The target is the bifunctional inhibitor/plant lipid transfer protein/seed storage helical domain-containing protein from Manihot esculenta.

Target sequence: MTGKKNSLWGFGLVVFIVMMSSASKTVHGFSCGEAVAALQPCLPFLKGNSRYLNVLCCVDIRAVSDKAATTEDRRNLCQCFKKAGTAAGVKPEKARQIPKKCLMKVPVPLDPTVDCTK

Starting minibinder, 69 residues: NSEEIKEIIKEILRKQIEINKAAIEFIEEKLKAMAEEDDDEDEKEELQNNQVQFAMQKEAAKKLLAALN

Folding the sequences together gives this model.
């Protein structure tokens, strides 16, 4: 069954590939839209709709964090995530669990209540 | 043209292979951490199932990439 699923669900693979390509569209100067799109796997957990955090959330946070090299980049992303998180209904208590669940420091917090000036 | 589209598909497959590789490695790290702390057996089983799926998707992507070369 599992092997058949993977072999026969090529449409799922194609959709996944297209989404990942869209998320990595801009390599150097990535935009707020690109960053939010890359963190879509985090959203079910952050909204409280999923008990478990999607592993791709942690993978994508590491990738976004690596691209946010300057303090200005991190502040811009912080404002971006704050606005997007408020609109999407991100729960602050779920966002605060991300560093522990992903086994990493998260230099750009996903908590929509943070002060982005620090 | 068909060669440009082919190269775009190859790049998509390379990125998927890299992402699945990173996900497999993270799951290994997470499972080790869980073995040393609180043990949520349901989460551990879900992570193990996800790891198998990522590995199968990675191998399928590798086969598709090889077919395009």
């Amino acid at each position: 069954m599992t092997g058949k699923k993977n072999s026969l669900w090529g449409f799922g693979l194609v959709v996944f590939i297209v989404m990942m390509s869209s998320a990595s569209k801009t390599v150097h100067g990535f935009s707020c839209g690109e960053a939010v799109a890359a963190l879509q796997p985090c959203l079910p957990f952050l909204k409280g709709n999923s008990r478990y955090l999607n592993v791709l959330c942690c993978v994508d946070i590491r990738a976004v964090s690596d691209k946010a090299a300057t303090t200005e980049d991190r502040r811009n992303l912080c404002q971006c995530f704050k606005k997007a998180g408020t609109a999407a209904g991100v729960k602050p208590e779920k966002a605060r669990q991300i560093p522990k669940k992903c086994l990493m420091k998260v230099p750009v917090p996903l908590d929509p209540t943070v002060d982005c000036t620090k | 043209n068909s060669e440009e589209i082919k190269e775009i598909i190859k790049e998509i497959l390379r990125k998927q292979i890299e992402i699945n590789k990173a996900a497999i490695e993270f799951i290994e790290e997470k499972l080790k951490a869980m073995a040393e702390e609180d043990d949520d057996e349901d989460e551990k089983e879900e992570l193990q199932n996800n790891q198998v799926q990522f590995a199968m998707q990675k191998e399928a992507a590798k086969k598709l990439l090889a077919a395009l070369n």

All structures and binding outcomes here come from computation, not from measurement.

What happens when the starting binder takes L13F, A22G and E29Q? Predicted binding is weaker. On the binder's first helix, Glu29 originally forms a salt bridge with target Arg62 and rests against target Leu103, Ala22 grazes target Val59, and Leu13 makes no lasting contact. Glutamine removes a charge and glycine can loosen a helix, but the mutant cannot be placed reliably on the target, so the cause stays open.

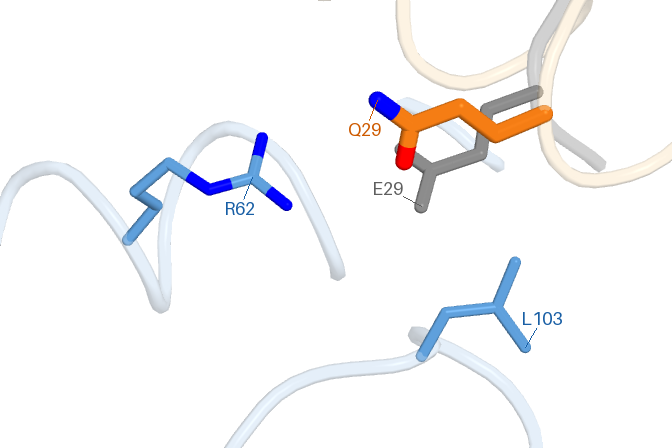
E29Q beside target Arg62 and Leu103, with the old side chain in gray, the new one in orange and target residues in blue. The close-ups each come from a single predicted structure, whose polar contacts are dashed; some don't hold up in repeat predictions, and the text doesn't count them.

How does the starting design respond to Q16Y, I19K, E43D and F54N? The result is a large predicted loss, with no dependable binding position. Beforehand, binder Phe54 on the second helix covers target Val55 and Leu56, binder Glu43 lies against target Tyr52, and binder Ile19 brushes Leu56. A small, polar asparagine is probably a poor replacement for a ring on that greasy patch, though the other mutations may contribute.

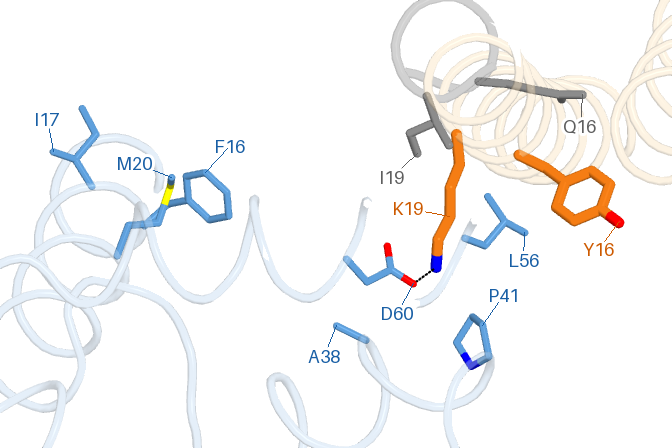
I19K and Q16Y, with target residues including Phe16, Ile17, Leu56 and Asp60.

What about N20H, A23I and F26E? This mutant is predicted to bind far more weakly. Binder Phe26 normally sits among target Val55, Cys58, Arg62, Cys102 and Leu103, so glutamate would bring a charge into a mostly nonpolar pocket. Isoleucine may also crowd the spot where binder Ala23 skims target Val55, Leu56 and Val59. Both ideas are inferences, since the mutant's placement is uncertain.

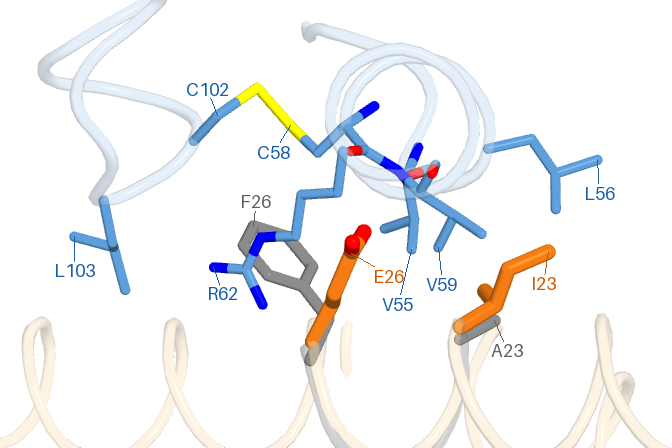
F26E and A23I laid onto the earlier pose, with target Val55, Leu56, Cys58, Val59, Arg62, Cys102 and Leu103.

Where do K30D, F54V and M56H lead? They are predicted to be severely damaging, and no credible complex emerges. In the starting design, binder Lys30 donates a hydrogen bond to the backbone of target Lys101 and lies along target Leu103. Aspartate is shorter and cannot donate that bond, while valine at binder position 54 probably covers less of target Val55 and Leu56. Binder Met56 has no regular partner to lose.

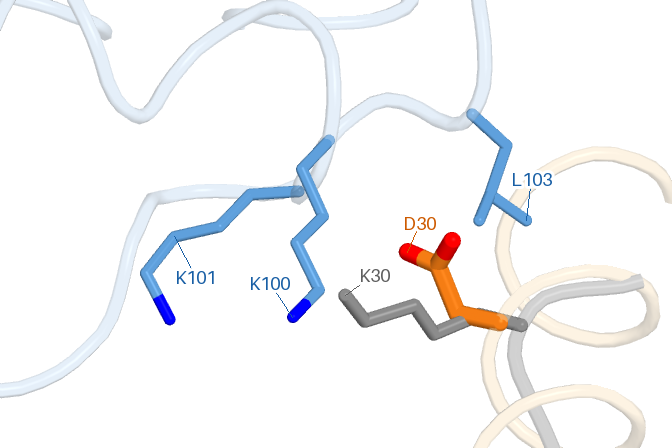
K30D superimposed on the earlier pose, near target Lys100, Lys101 and Leu103.

What do E29R, E43H and Q53M do? Predicted affinity is higher, and this mutant becomes the running best. The contacts do not explain why. Binder Arg29 replaces a salt bridge to target Arg62 with a nearby like charge, which would ordinarily be unfavorable. Binder His43 leans on target Tyr52 as the glutamate did, and binder Met53 stays clear of the target. All three mutations carry forward, with no way to divide the credit.

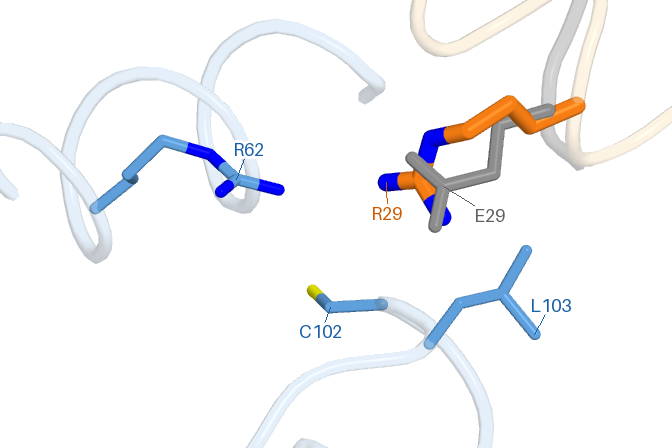
E29R with target Arg62, Cys102 and Leu103.

How does this new running best fare with K10A, F26W and M56E? Predicted binding is much weaker, and the binder has no clear seat on the target. Of the replaced residues, only Phe26 has steady contacts, with target Val55, Cys58, Cys102 and Leu103. Tryptophan keeps the aromatic character, but its double ring may be too large for this pocket.

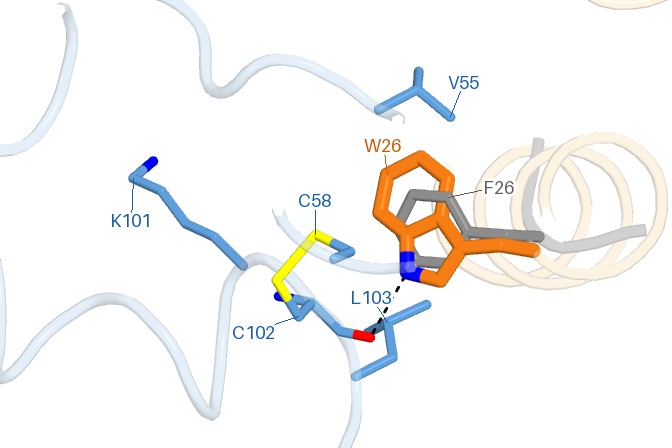
F26W among target Val55, Cys58, Lys101, Cys102 and Leu103.

What if the mutations are K15A, F26Y and H43E? The combination is a predicted loss. Binder Tyr26 still meets target Val55, Cys58 and Cys102 and adds a hydrogen bond to the backbone of target Lys101, but it gives up target Leu103. Binder Glu43 stays against target Tyr52, and binder Ala15 just reaches target Val18. The new hydrogen bond may not repay the lost packing, although undoing E43H could also matter.

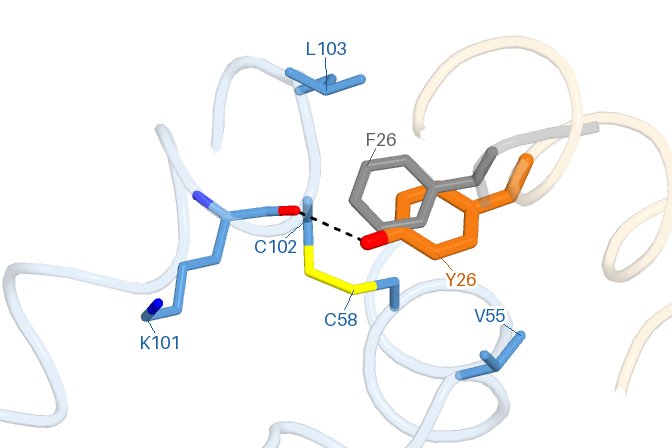
F26Y alongside target Val55, Cys58, Lys101, Cys102 and Leu103.

What comes of I12Y, N20E, F26L and E46D? The mutant is predicted to bind more weakly. Binder Leu26 retains target Val55, Cys58 and Leu103 but misses Cys102, suggesting that it fills the pocket less completely than phenylalanine. Binder position 12 also loses target Ile17. As the binder shifts, its Asp40 leaves target Tyr52 and its Arg29 gains a hydrogen bond to the backbone of target Leu103.

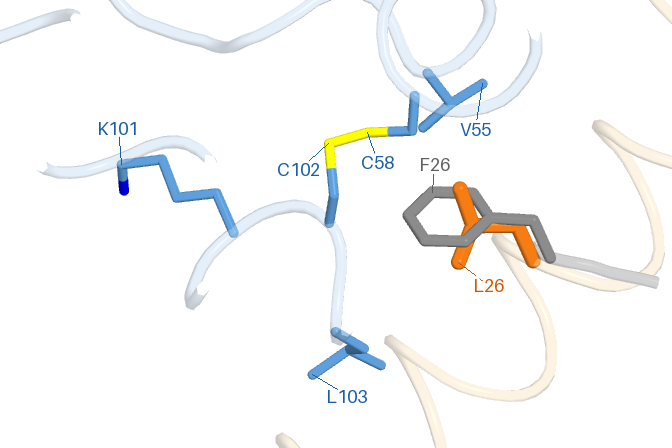
F26L with target Val55, Cys58, Lys101, Cys102 and Leu103.

How do I19K, Q57D and L64Y compare with the running best? They are predicted to be tolerated, with little change, and are not kept. The binder moves, and its residue 19 trades contact with target Phe16 for packing against target Leu56 and a salt bridge to target Asp60. Lysine can do both with its nonpolar stem and charged tip, so the exchange may be roughly even. The other two positions remain off the interface.

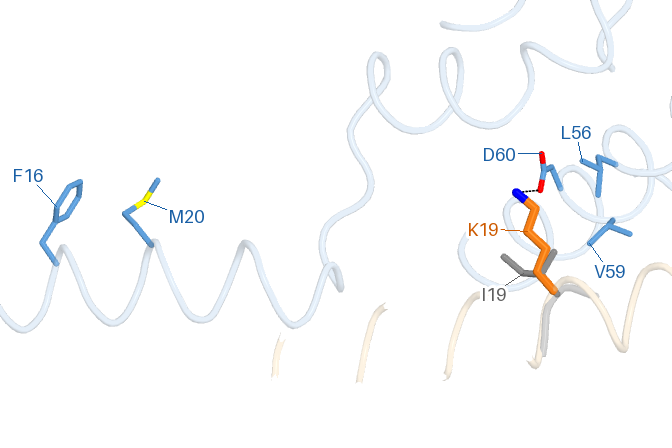
I19K near target Phe16, Met20, Leu56, Val59 and Asp60.

And I19V, N20D, E46L and N49K? This set is predicted to be advantageous, and all four mutations join the running best. Binder Leu46 now presses against target Tyr52, which the glutamate only grazed. A nonpolar side chain against an aromatic ring is a plausible source of the gain, though no mutant isolates it. The binder also repositions, with its Val19 lightly touching target Leu56 and Val59 where isoleucine had met target Phe16. Binder Asp20 and Lys49 find no steady partners.

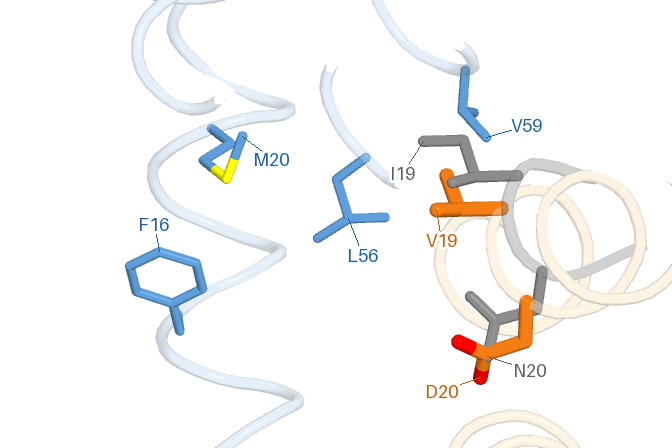
I19V and N20D with target Phe16, Met20, Leu56 and Val59.

What is the effect of adding K21Q, K30L and M56E? Predicted affinity is far lower. Binder Leu30 still touches target Leu103 but cannot supply the hydrogen bond to the backbone of target Lys101. Elsewhere, binder Ala33 loses target Leu103 and binder Phe54 loses target Val55. The missing bond may loosen the interface, although binder positions 21 and 56 could act indirectly despite having no stable target contacts.

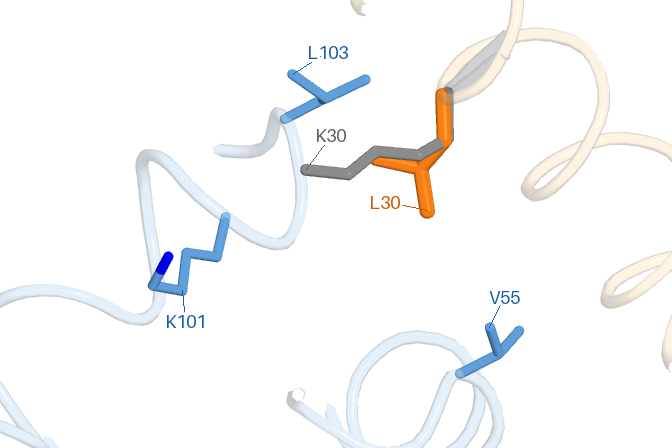
K30L, with the old binder laid onto the new pose, beside target Val55, Lys101 and Leu103.

What follows from K21Q, F26Y and H43Y? Predicted binding is weaker than for the running best. Binder Tyr26 again exchanges contact with target Leu103 for a hydrogen bond to the backbone of target Lys101, while binder Tyr43 keeps target Tyr52. Seeing the same trade twice suggests that the extra hydroxyl is unhelpful, but both mutants also replace binder His43.

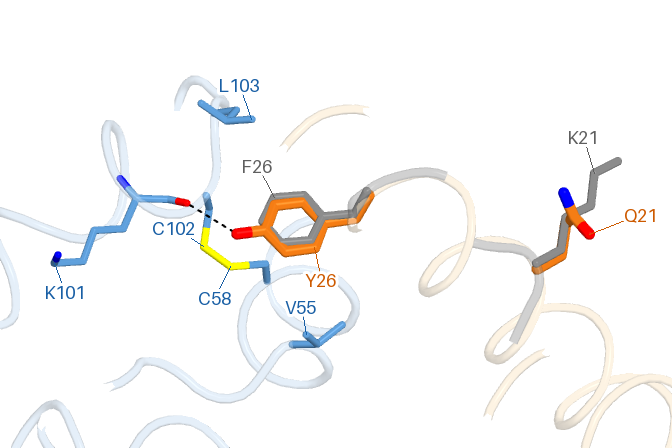
F26Y and K21Q, shown with target Val55, Cys58, Lys101, Cys102 and Leu103.

How does a mutant with I9L, F26Q and K30L perform? Predicted affinity is essentially unchanged, so the running best stands. In a shifted pose, binder Gln26 stays against target Val55 and Cys58 and hydrogen bonds to target Arg62 and the backbone of target Cys102. Binder Leu30 keeps target Leu103 but lacks the bond to target Lys101, and binder Leu9 is away from the interface. Glutamine's new bonds may offset that loss, which would explain why K30L is tolerated in this company.

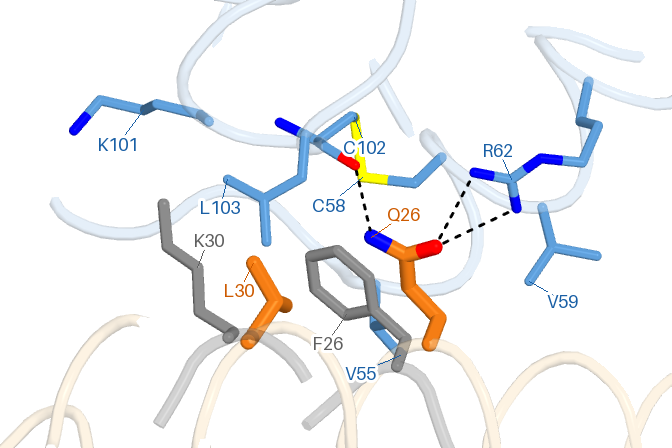
F26Q and K30L among target Val55, Cys58, Val59, Arg62, Lys101, Cys102 and Leu103.

What happens with K15Q, F26M and Q57M? They are predicted to be damaging. Binder Met26 reaches target Val55, Cys58 and Cys102 but not Leu103. The binder shifts, taking its Lys30 off target Leu103 and its Phe54 off target Val55. Neither of the other mutated positions engages the target, so a reasonable guess is that flexible methionine supports the interface less well than a rigid ring.

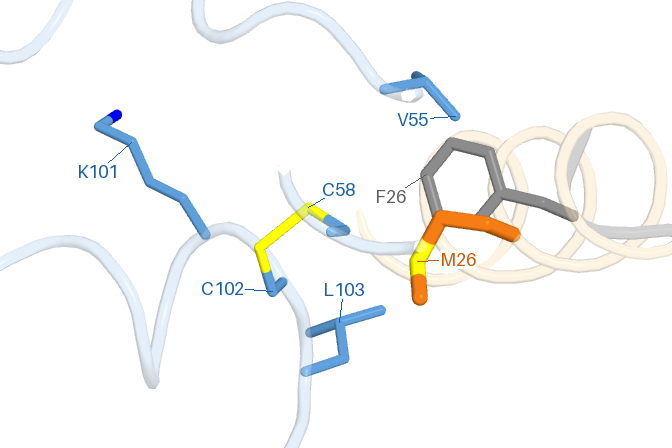
F26M next to target Val55, Cys58, Lys101, Cys102 and Leu103.

What about K30G, H43M, L46V and K63Q together? The predicted loss is large, and the mutant's position on the target is unresolved. Glycine removes the binder side chain that reaches target Lys101 and Leu103, and may destabilize the first helix. Binder His43 and Leu46, which both lie against target Tyr52, change as well, so two parts of the interface are probably disturbed at once.

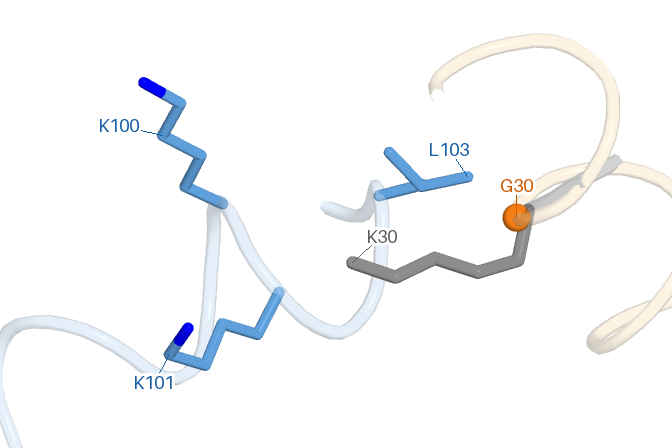
K30G overlaid on the earlier pose, with target Lys100, Lys101 and Leu103.

Where do E11Q, A23K, D40R and L47W take the design? It is predicted to bind far more weakly, with no trustworthy pose. In the running best, Asp40 in the binder's loop both hydrogen bonds to target Tyr52 and rests against it, a fit that arginine is unlikely to reproduce. Binder Ala23 and Leu47 each skim target Val55, and larger side chains there may push the proteins apart.

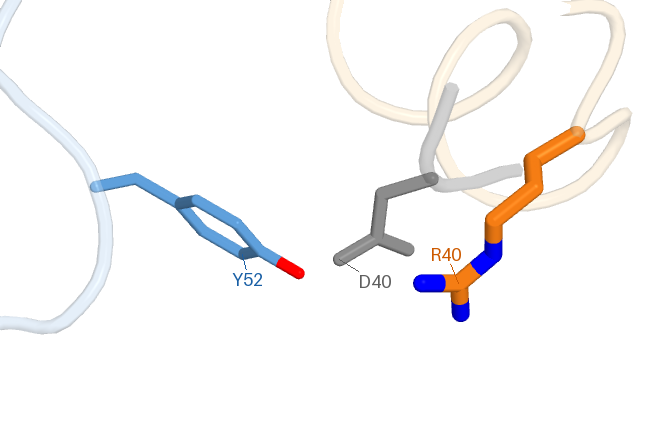
D40R placed on the earlier pose, beside target Tyr52.

How do V19I, A23M and L47N turn out? Predicted binding is much weaker, and the model cannot settle on a complex. V19I merely restores the starting residue, which directs suspicion toward the others. Methionine may not fit where binder Ala23 faces target Val55 and Val59, and asparagine at binder position 47 would put a polar group near that same Val55.

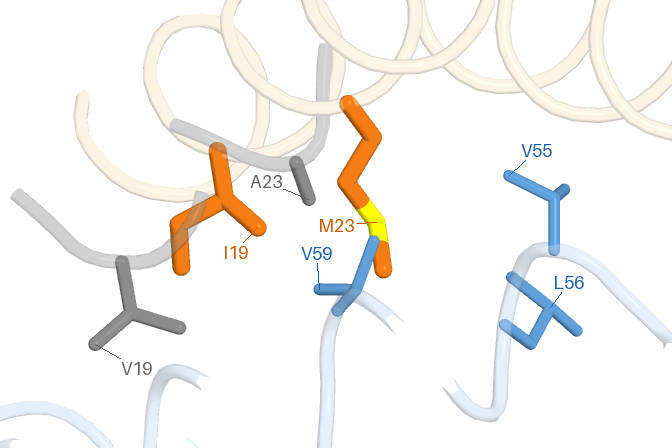
A23M and V19I with target Val55, Leu56 and Val59.

What do A22R, A23V, F26L and D42G bring? They are predicted to be strongly damaging, leaving the binder's placement in doubt. Binder Ala22 sits against target Val59, with binder Ala23 close to target Val55 and Val59, so arginine and branched valine may both be too bulky. Leucine also removes the ring from binder position 26, and glycine may fray the second helix where binder Asp42 brushes target Tyr52.

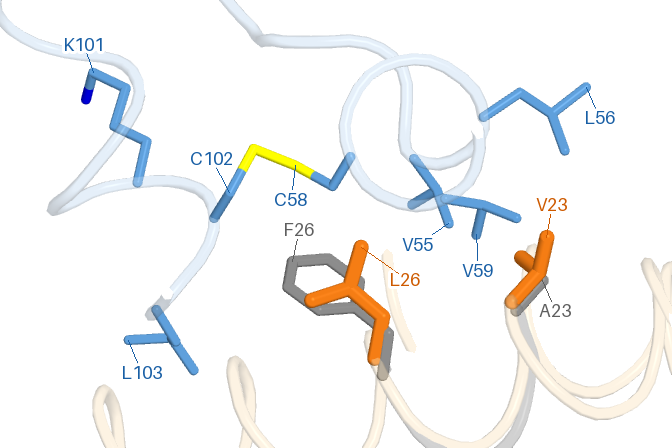
F26L and A23V laid onto the earlier pose, with target residues including Val55, Cys58, Val59, Cys102 and Leu103.

The best design overall combines E29R, E43H and Q53M with I19V, N20D, E46L and N49K. It is predicted to bind far more tightly than the starting design, and its interface is modelled with confidence.

Final sequence: NSEEIKEIIKEILRKQIEVDKAAIEFIERKLKAMAEEDDDEDHKELLQKNQVMFAMQKEAAKKLLAALN

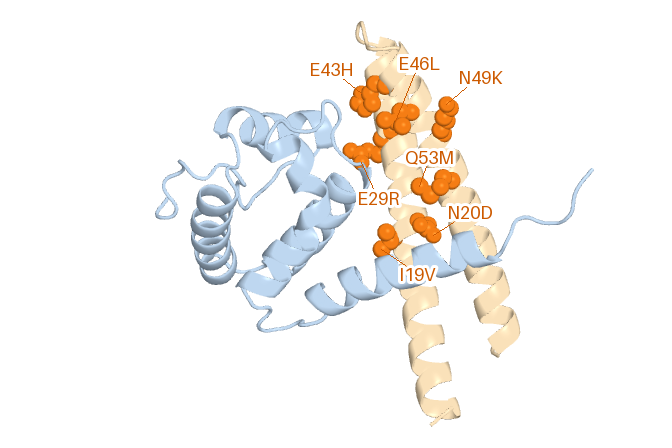
The whole final complex, with the target in pale blue, the binder in pale orange and side chains that differ from the start as orange spheres.

The predictions favor a binder with phenylalanine at position 26, filling the pocket formed by target Val55, Cys58, Cys102 and Leu103. Only glutamine, with new hydrogen bonds and two accompanying mutations, keeps pace there. Around this center, binder Ile27 and Phe54 provide nonpolar cover for target Val55, with Phe54 extending to target Leu56, and small alanines at binder positions 22 and 23 leave room for target Val59.

Near the target's Lys101 and Leu103, the favored design uses long hydrogen bond donors. Binder Lys30 and Arg29 bond to the backbones of those two residues, respectively, and join binder Ala33 against the Leu103 side chain. A salt bridge to target Arg62 appears dispensable. Target Tyr52 takes a hydrogen bond from binder Asp40 and packing from binder His43 and Leu46.

The predictions argue against enlarging binder Ala23, shrinking binder Phe54, putting a charge or a bigger ring at position 26, dropping the Lys30 hydrogen bond without compensation, and introducing glycine into the helices. Every mutant changes several residues, so these preferences are inferred from recurring patterns and are not isolated effects.